# Fitting a nanobody to a Methylobacterium DUF6894 protein

The starting design is a 125-residue nanobody that rests its CDR2 and CDR3 loops against a DUF6894 domain-containing protein from Methylobacterium.

Target: MSRYFFDVDDDGVVQDDQGVELINLHLARNYAVRVAQDCASRHLSEGRNRSVAVSVRDPAGRRILKISLTCVIEDGASAHPLPR

Starting nanobody: EVQLVESGGGLVQPGGSLRLSCAASGFTISSYVMAWFRQAPGKEREGVSGINSYFGITYYADSVKGRFTISSDNAKNTVYLQMNSLRPEDTAVYYCARSKEKYLIRLKPEYYDYWGKGTLVTVSS

Folding the sequences together gives this model.
């Protein structure tokens, strides 16, 4: 059992001040991945380009992993031809 | 249609215990974060505790930590709040809520899209 802290950057950073007791880092990673996936799925449903990051910290405050997802929706031909 | 029905509120003496229940229908509680909030007269609604029953993760407000326990029975689709060592400041209407989030527990009302009608808890001599 260790305590892990989950900071979420989803249109602004929200730091986790409480933390969660989990059996191991494997569970902490799985949880972080699910959080990131859920946030990204919502952004895609809203048709928005977005990045989501979940950082996992240990009790010493060190980031031990970071999950990043970037969702990009591009129109056809990939060009948003802008007037020049 | 999503419904949340709280029960178990009542009058109790300081130091007493109550167990609140939130029966959910129209969705599976293990697919969402569920939480308890409370609102005392003249105060804003505040987060009490939240649960992600898929991962077995729980969060508590500092004011209730060590005294309250959130739990779930996924077979009954019901969330519980066991409240021990009750104090007069715990007097409030308690609400069950479902988060917009499937996994991340946040204890702020803006993250919740479905609410029960509440159950009154009065802690008084």
């Amino acid at each position: 059992m260790s305590r892990y802290f989950f900071d979420v950057d989803d249109d602004g950073v929200v730091q986790d001040d409480q933390g969660v007791e989990l059996i191991n880092l494997h569970l902490a990673r799985n949880y972080a991945v699910r959080v990131a996936q859920d946030c990204a799925s919502r952004h895609l449903s809203e048709g928005r380009n977005r990045s989501v990051a979940v950082s996992v910290r240990d009790p010493a405050g060190r980031r031990i992993l970071k999950i990043s997802l970037t969702c990009v929706i591009e129109d056809g031909a990939s060009a948003h031809p802008l007037p020049r | 249609e999503v419904q949340l029905v709280e029960s178990g509120g009542g009058l109790v003496q300081p130091g007493g215990s109550l167990r609140l229940s939130c029966a959910a229908s129209g969705f599976t509680i293990s697919s969402y974060v569920m939480a308890w909030f409370r609102q005392a007269p003249g105060k804003e609604r505040e987060g009490v505790s939240g649960i992600n029953s898929y991962f077995g993760i729980t969060y508590y407000a500092d004011s209730v930590k060590g005294r309250f326990t959130i739990s779930s029975d996924n077979a009954k689709n019901t969330v519980y709040l066991q409240m021990n060592s009750l104090r007069p400041e715990d007097t409030a209407v308690y609400y069950c809520a479902r988060s917009k989030e499937k996994y991340l527990i946040r204890l702020k009302p803006e993250y919740y899209d479905y609410w029960g009608k509440g159950t009154l808890v009065t802690v008084s001599s």

CDR2 spans a target helix and the neighboring strand and loop, while CDR3 lies along that helix from Tyr31 to Arg42. Numbering is sequential along each chain, with no antibody scheme. All structures and outcomes here are model predictions, plausible but untested by experiment. Each candidate carries one nanobody substitution and is compared with the parent, the best design so far.

## The middle of CDR2

What follows from changing isoleucine 57 to leucine, where it sits against the target's Val20, Leu22 and Tyr31?

The result is a predicted loss. Leucine touches the same residues, and nanobody Tyr54 gains a hydrogen bond to target Arg34, so the contacts leave the loss unexplained.

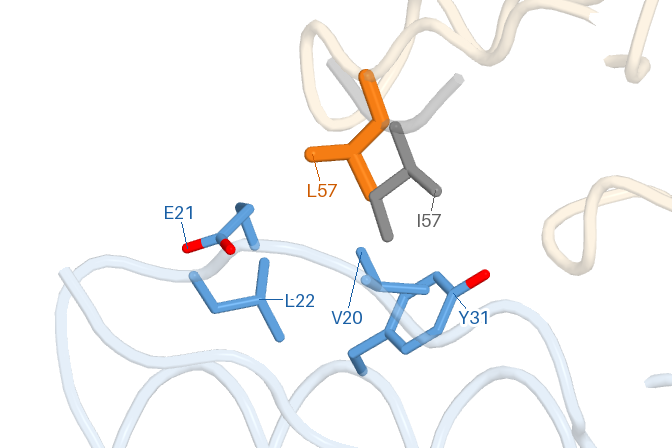
Isoleucine 57 to leucine near target Val20, Leu22 and Tyr31, with the old side chain gray, the new one orange and target residues blue. Dashes in these pictures mark polar contacts in a single prediction; only those that persist from model to model count as bonds in the text.

Tyr59 hydrogen-bonds to target Asp16 and leans on Gln18 and Val20. How does tyrosine 59 to asparagine fare?

It is predicted to weaken binding. Asparagine only grazes target Gln18 and Gly19, apparently giving up the Asp16 bond without compensation.

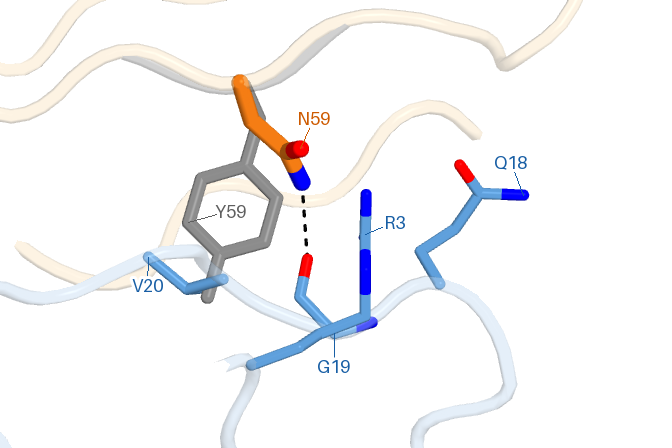
Tyrosine 59 to asparagine near target Gln18, Gly19 and Val20.

And tyrosine 59 to phenylalanine, which keeps the ring but removes the hydroxyl?

This too is a predicted loss. Only a faint touch on target Gln18 remains, suggesting that the hydroxyl holds the ring in place in this parent.

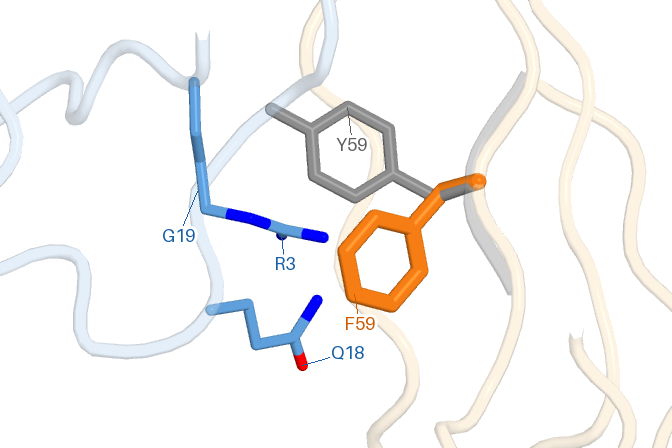
Tyrosine 59 to phenylalanine near target Gln18 and Gly19.

## Along the target helix

In CDR3, Tyr103 covers target Arg34, Val35 and Asp38, and its backbone bonds to Tyr31. What does tyrosine 103 to tryptophan do?

It brings a large predicted loss, and the model finds no reliable binding position. The double ring may be too bulky for this stretch of helix.

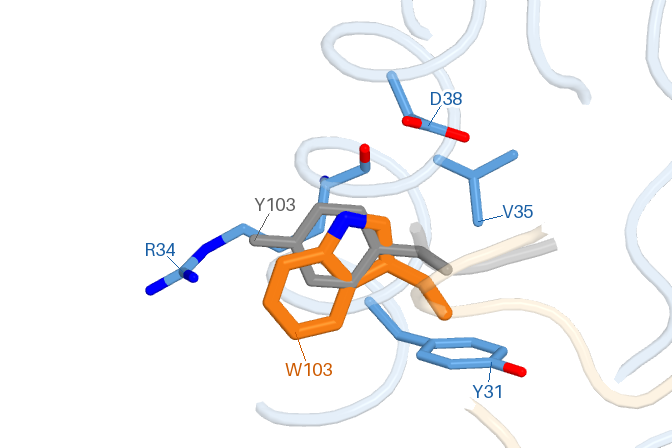
Tyrosine 103 to tryptophan near target Tyr31, Arg34, Val35 and Asp38.

Lys102 meets target Asp38 through packing and a backbone hydrogen bond. What about lysine 102 to serine?

Binding is predicted to weaken sharply, and the docking becomes uncertain. Serine can offer the same backbone, so lysine's length or its positive charge beside the aspartate probably matters.

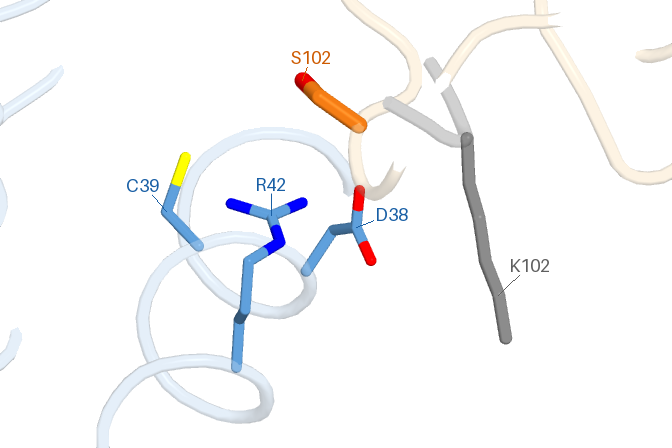
Lysine 102 to serine near target Asp38 and Arg42.

## Nonpolar surfaces under both loops

How does isoleucine 57 to glutamate play out against target Val20, Leu22 and Tyr31?

The predicted loss is large, with no dependable model of the complex. Burying a charge against this mostly nonpolar patch would cost it its surrounding water for little return.

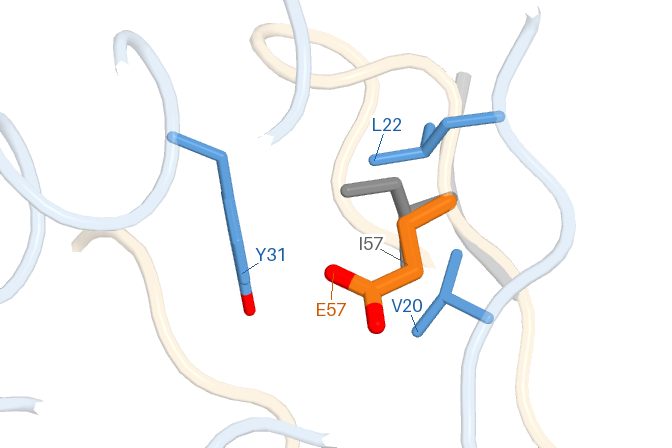
Isoleucine 57 to glutamate near target Val20, Leu22 and Tyr31.

What of tyrosine 103 to aspartate, replacing the ring that covers target Arg34, Val35 and Asp38?

It is predicted to weaken binding greatly, leaving no credible placement. Aspartate could pair with Arg34, but it likely uncovers Val35 and repels Asp38. Together with tryptophan, it suggests a site particular about both size and chemistry.

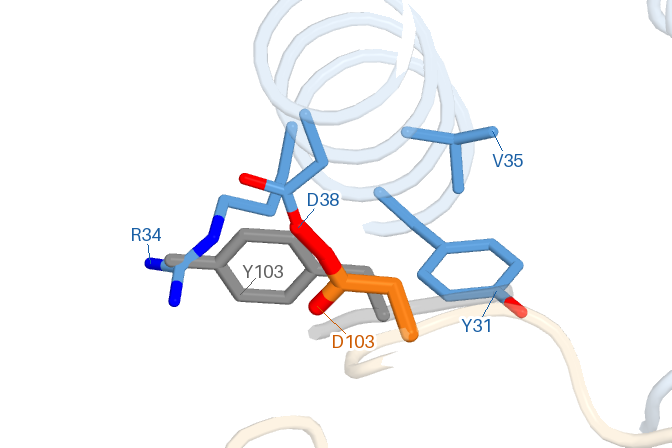
Tyrosine 103 to aspartate near target Arg34, Val35 and Asp38.

Phe55 in CDR2 rests on target Asn30, Tyr31 and Arg34. What comes of phenylalanine 55 to methionine?

This is a predicted gain, and the candidate becomes the parent. Methionine keeps all three partners, and its flexibility may let the nanobody settle differently. Nanobody Tyr54 now packs against target Arg34, Lys65 forms a salt bridge with target Glu21, and Arg106 bonds to the target's Phe6 backbone, although Ile57 leaves target Val20.

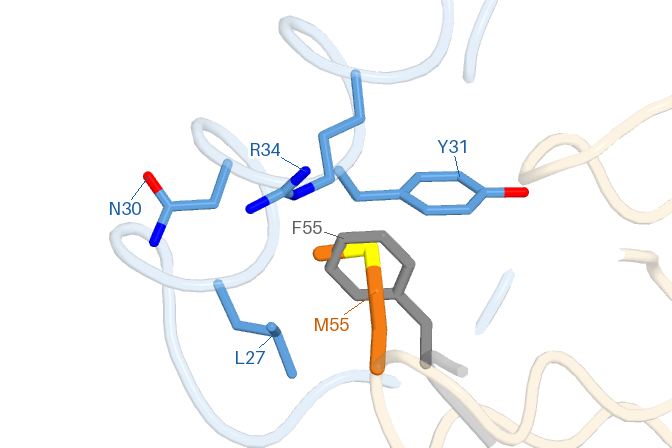
Phenylalanine 55 to methionine near target Asn30, Tyr31 and Arg34.

Ile57 now contacts target Leu22, Leu27 and Tyr31. How does isoleucine 57 to valine compare?

A large predicted loss follows, and the nanobody can no longer be placed with confidence. Valine is one carbon shorter and may leave a gap. Since leucine also falls short, shape seems to matter as well as hydrophobicity.

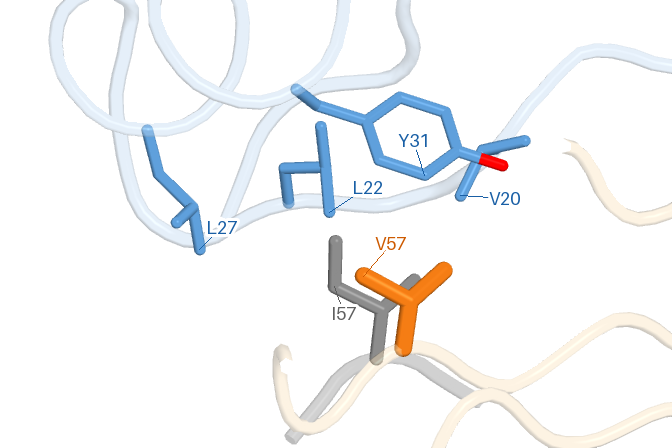
Isoleucine 57 to valine near target Leu22, Leu27 and Tyr31.

## CDR3 beside the target loop

The backbone of Leu107 hydrogen-bonds to target Gln18. What happens with leucine 107 to histidine?

The substitution is predicted to weaken binding substantially. Histidine bonds to target Asp17 and packs against Gln18, but the backbone bond goes. Nanobody Leu104 trades target Val8 for Tyr31, while Tyr54 and Tyr59 lose packing on target Arg34 and Gly19. The new bond seems to come at the expense of the wider fit.

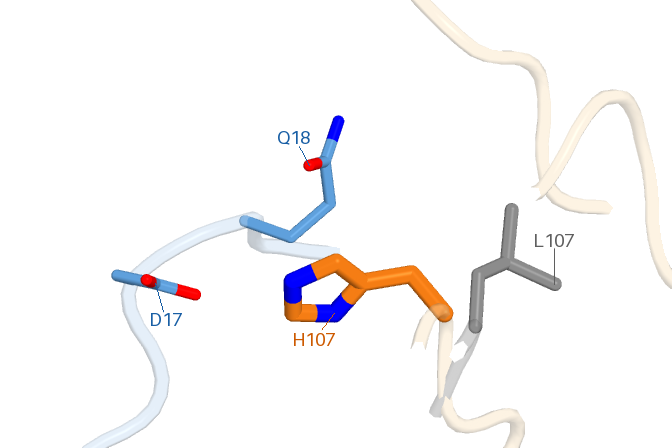
Leucine 107 to histidine near target Asp17 and Gln18.

Ile105 makes a backbone hydrogen bond to target Tyr31. Where does isoleucine 105 to glutamine lead?

It leads to a large predicted loss and an unresolved binding position. A backbone contact does not explain this, though the branched, nonpolar side chain may help shape CDR3.

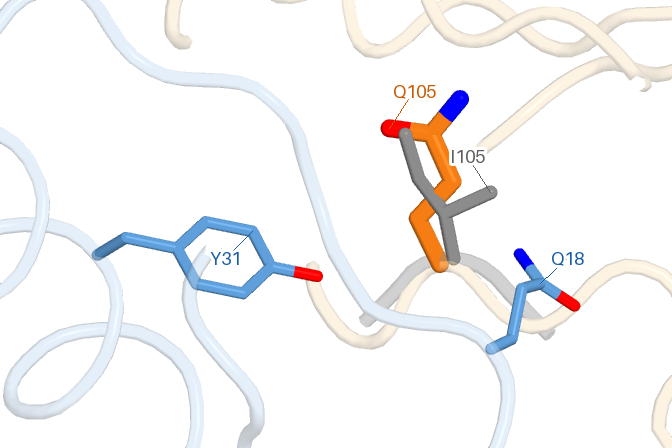
Isoleucine 105 to glutamine near target Gln18 and Tyr31.

Arg106 packs and forms a salt bridge with target Asp16, and also bonds to the Phe6 backbone. What is the effect of arginine 106 to histidine?

The predicted loss is severe, and no trustworthy arrangement emerges. Shorter and mostly neutral, histidine probably cannot serve both partners.

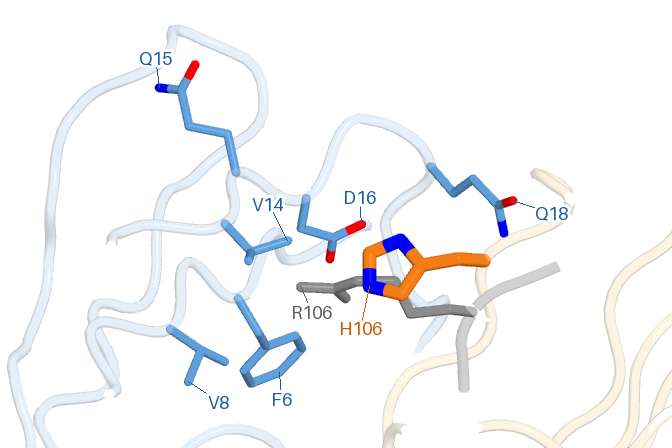
Arginine 106 to histidine near target Phe6 and Asp16.

## Across the CDR2 and CDR3 contacts

Tyr54 lies against target Arg34. How does tyrosine 54 to tryptophan turn out?

Binding is predicted to weaken markedly, with the complex poorly defined. Tryptophan often stacks well on arginine, but here it may crowd its neighbors.

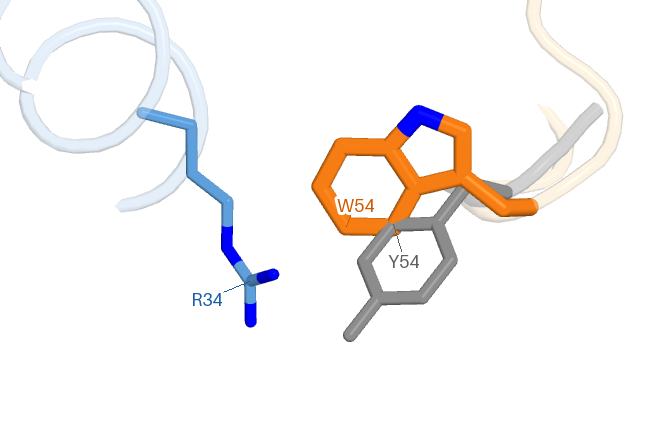
Tyrosine 54 to tryptophan near target Arg34.

In this parent, Tyr59 packs against target Gln18 and Gly19, without its earlier Asp16 bond. What about tyrosine 59 to threonine?

It is predicted to strengthen binding, and this candidate is the new parent. Threonine merely brushes target Gln18, Gly19 and Val20, but nanobody Lys108 gains a salt bridge with target Asp17, and Lys65 packs against target Glu21. With the hydroxyl bond already gone, removing the ring may cost little and let other residues approach. Asparagine and phenylalanine were tried while that bond still existed, so they are not direct comparisons.

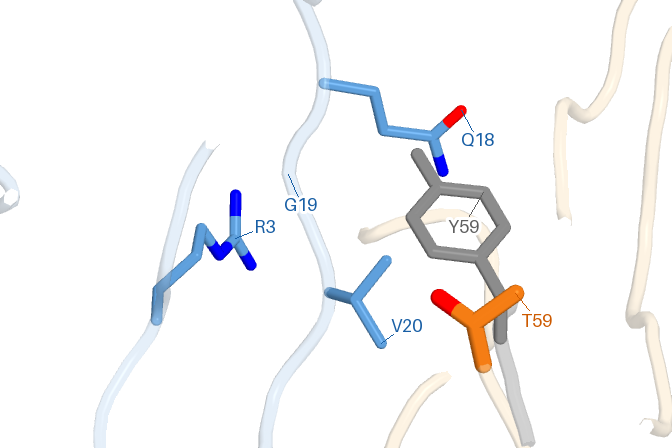
Tyrosine 59 to threonine near target Gln18, Gly19 and Val20.

Met55 covers target Asn30, Tyr31 and Arg34. What does methionine 55 to aspartate bring?

It brings a large predicted loss. Aspartate forms a salt bridge with Arg34 but abandons Asn30 and Tyr31. Nanobody Tyr54 loses its hydrogen bond to Arg34, and Ile57 leaves target Leu27. The charge pair, even with a restored backbone bond from nanobody Tyr103 to Tyr31, apparently cannot replace the broader coverage.

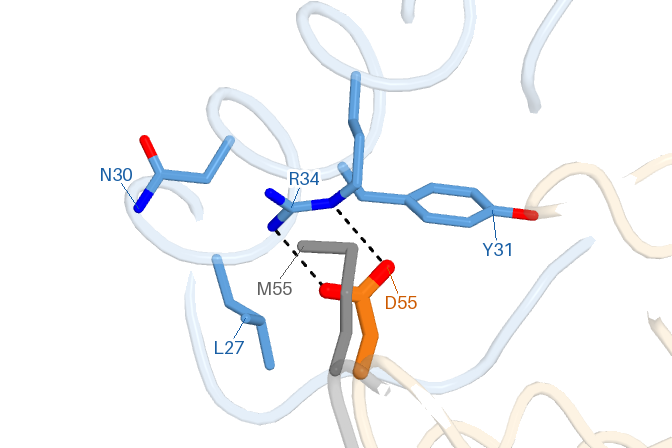
Methionine 55 to aspartate near target Asn30, Tyr31 and Arg34.

Arg106 still engages target Asp16 and the Phe6 backbone. How does arginine 106 to histidine fare alongside Thr59?

Again the predicted loss is large and the docking unreliable. Arginine's reach and charge appear important in both parents.

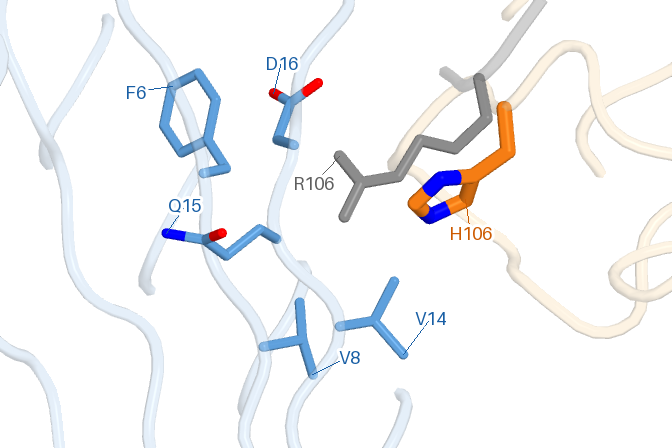
Arginine 106 to histidine near target Phe6, Val8 and Asp16.

What happens with methionine 55 to phenylalanine, restoring the original ring where methionine meets target Asn30, Tyr31 and Arg34?

The reversal is predicted to weaken binding strongly. The ring keeps Tyr31 and Arg34 but misses Asn30. Nanobody Tyr103 and Leu104 gain contacts with Tyr31, yet Ile57, Lys65 and Leu104 lose packing on target Leu27, Glu21 and Val8, respectively. The rigid ring seems to shift the whole interface.

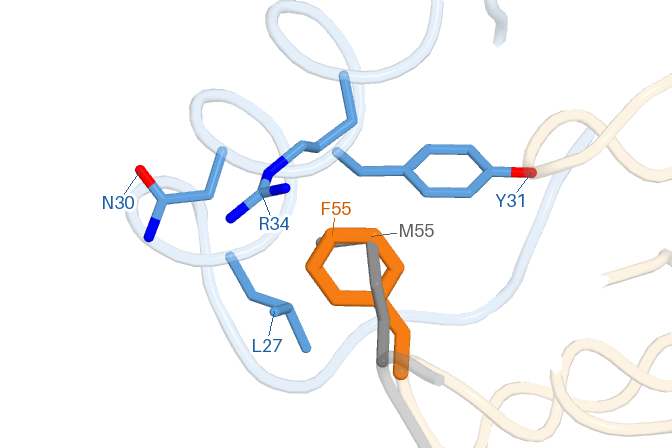
Methionine 55 to phenylalanine near target Asn30, Tyr31 and Arg34.

## What the target wants

The best design carries phenylalanine 55 to methionine and tyrosine 59 to threonine. It shows a large predicted gain over the start, with a confidently modelled interface.

Final nanobody: EVQLVESGGGLVQPGGSLRLSCAASGFTISSYVMAWFRQAPGKEREGVSGINSYMGITTYADSVKGRFTISSDNAKNTVYLQMNSLRPEDTAVYYCARSKEKYLIRLKPEYYDYWGKGTLVTVSS

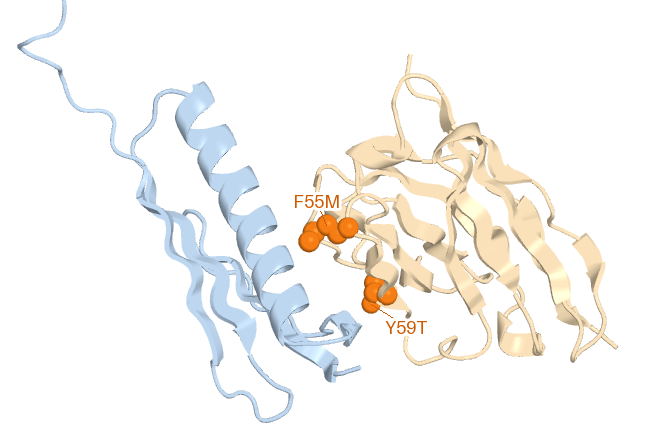
The final complex, with the target pale blue, the nanobody pale orange and the changed side chains as orange spheres.

In CDR2, the predictions favor flexible, nonpolar Met55 over the target helix, Ile57 against target Leu22, Leu27 and Tyr31, and Tyr54 on target Arg34. Small Thr59 is favored in the presence of Met55.

In CDR3, they favor long, positive Lys102 and aromatic Tyr103 near target Asp38, nonpolar Ile105 and Leu107, and Arg106 linking target Asp16 with the Phe6 backbone. Other modelled contacts were never varied: Leu104 covers target Val8 and Val35, while Asp62, Lys65 and Lys108 pair with target Arg3, Glu21 and Asp17.

The predictions argue against enlarging Tyr54 or Tyr103 to tryptophan, putting acids at 55, 57 or 103, shortening Lys102 or Arg106, and reshaping Ile57 even slightly. They also disfavor trading broad packing for a single new polar contact.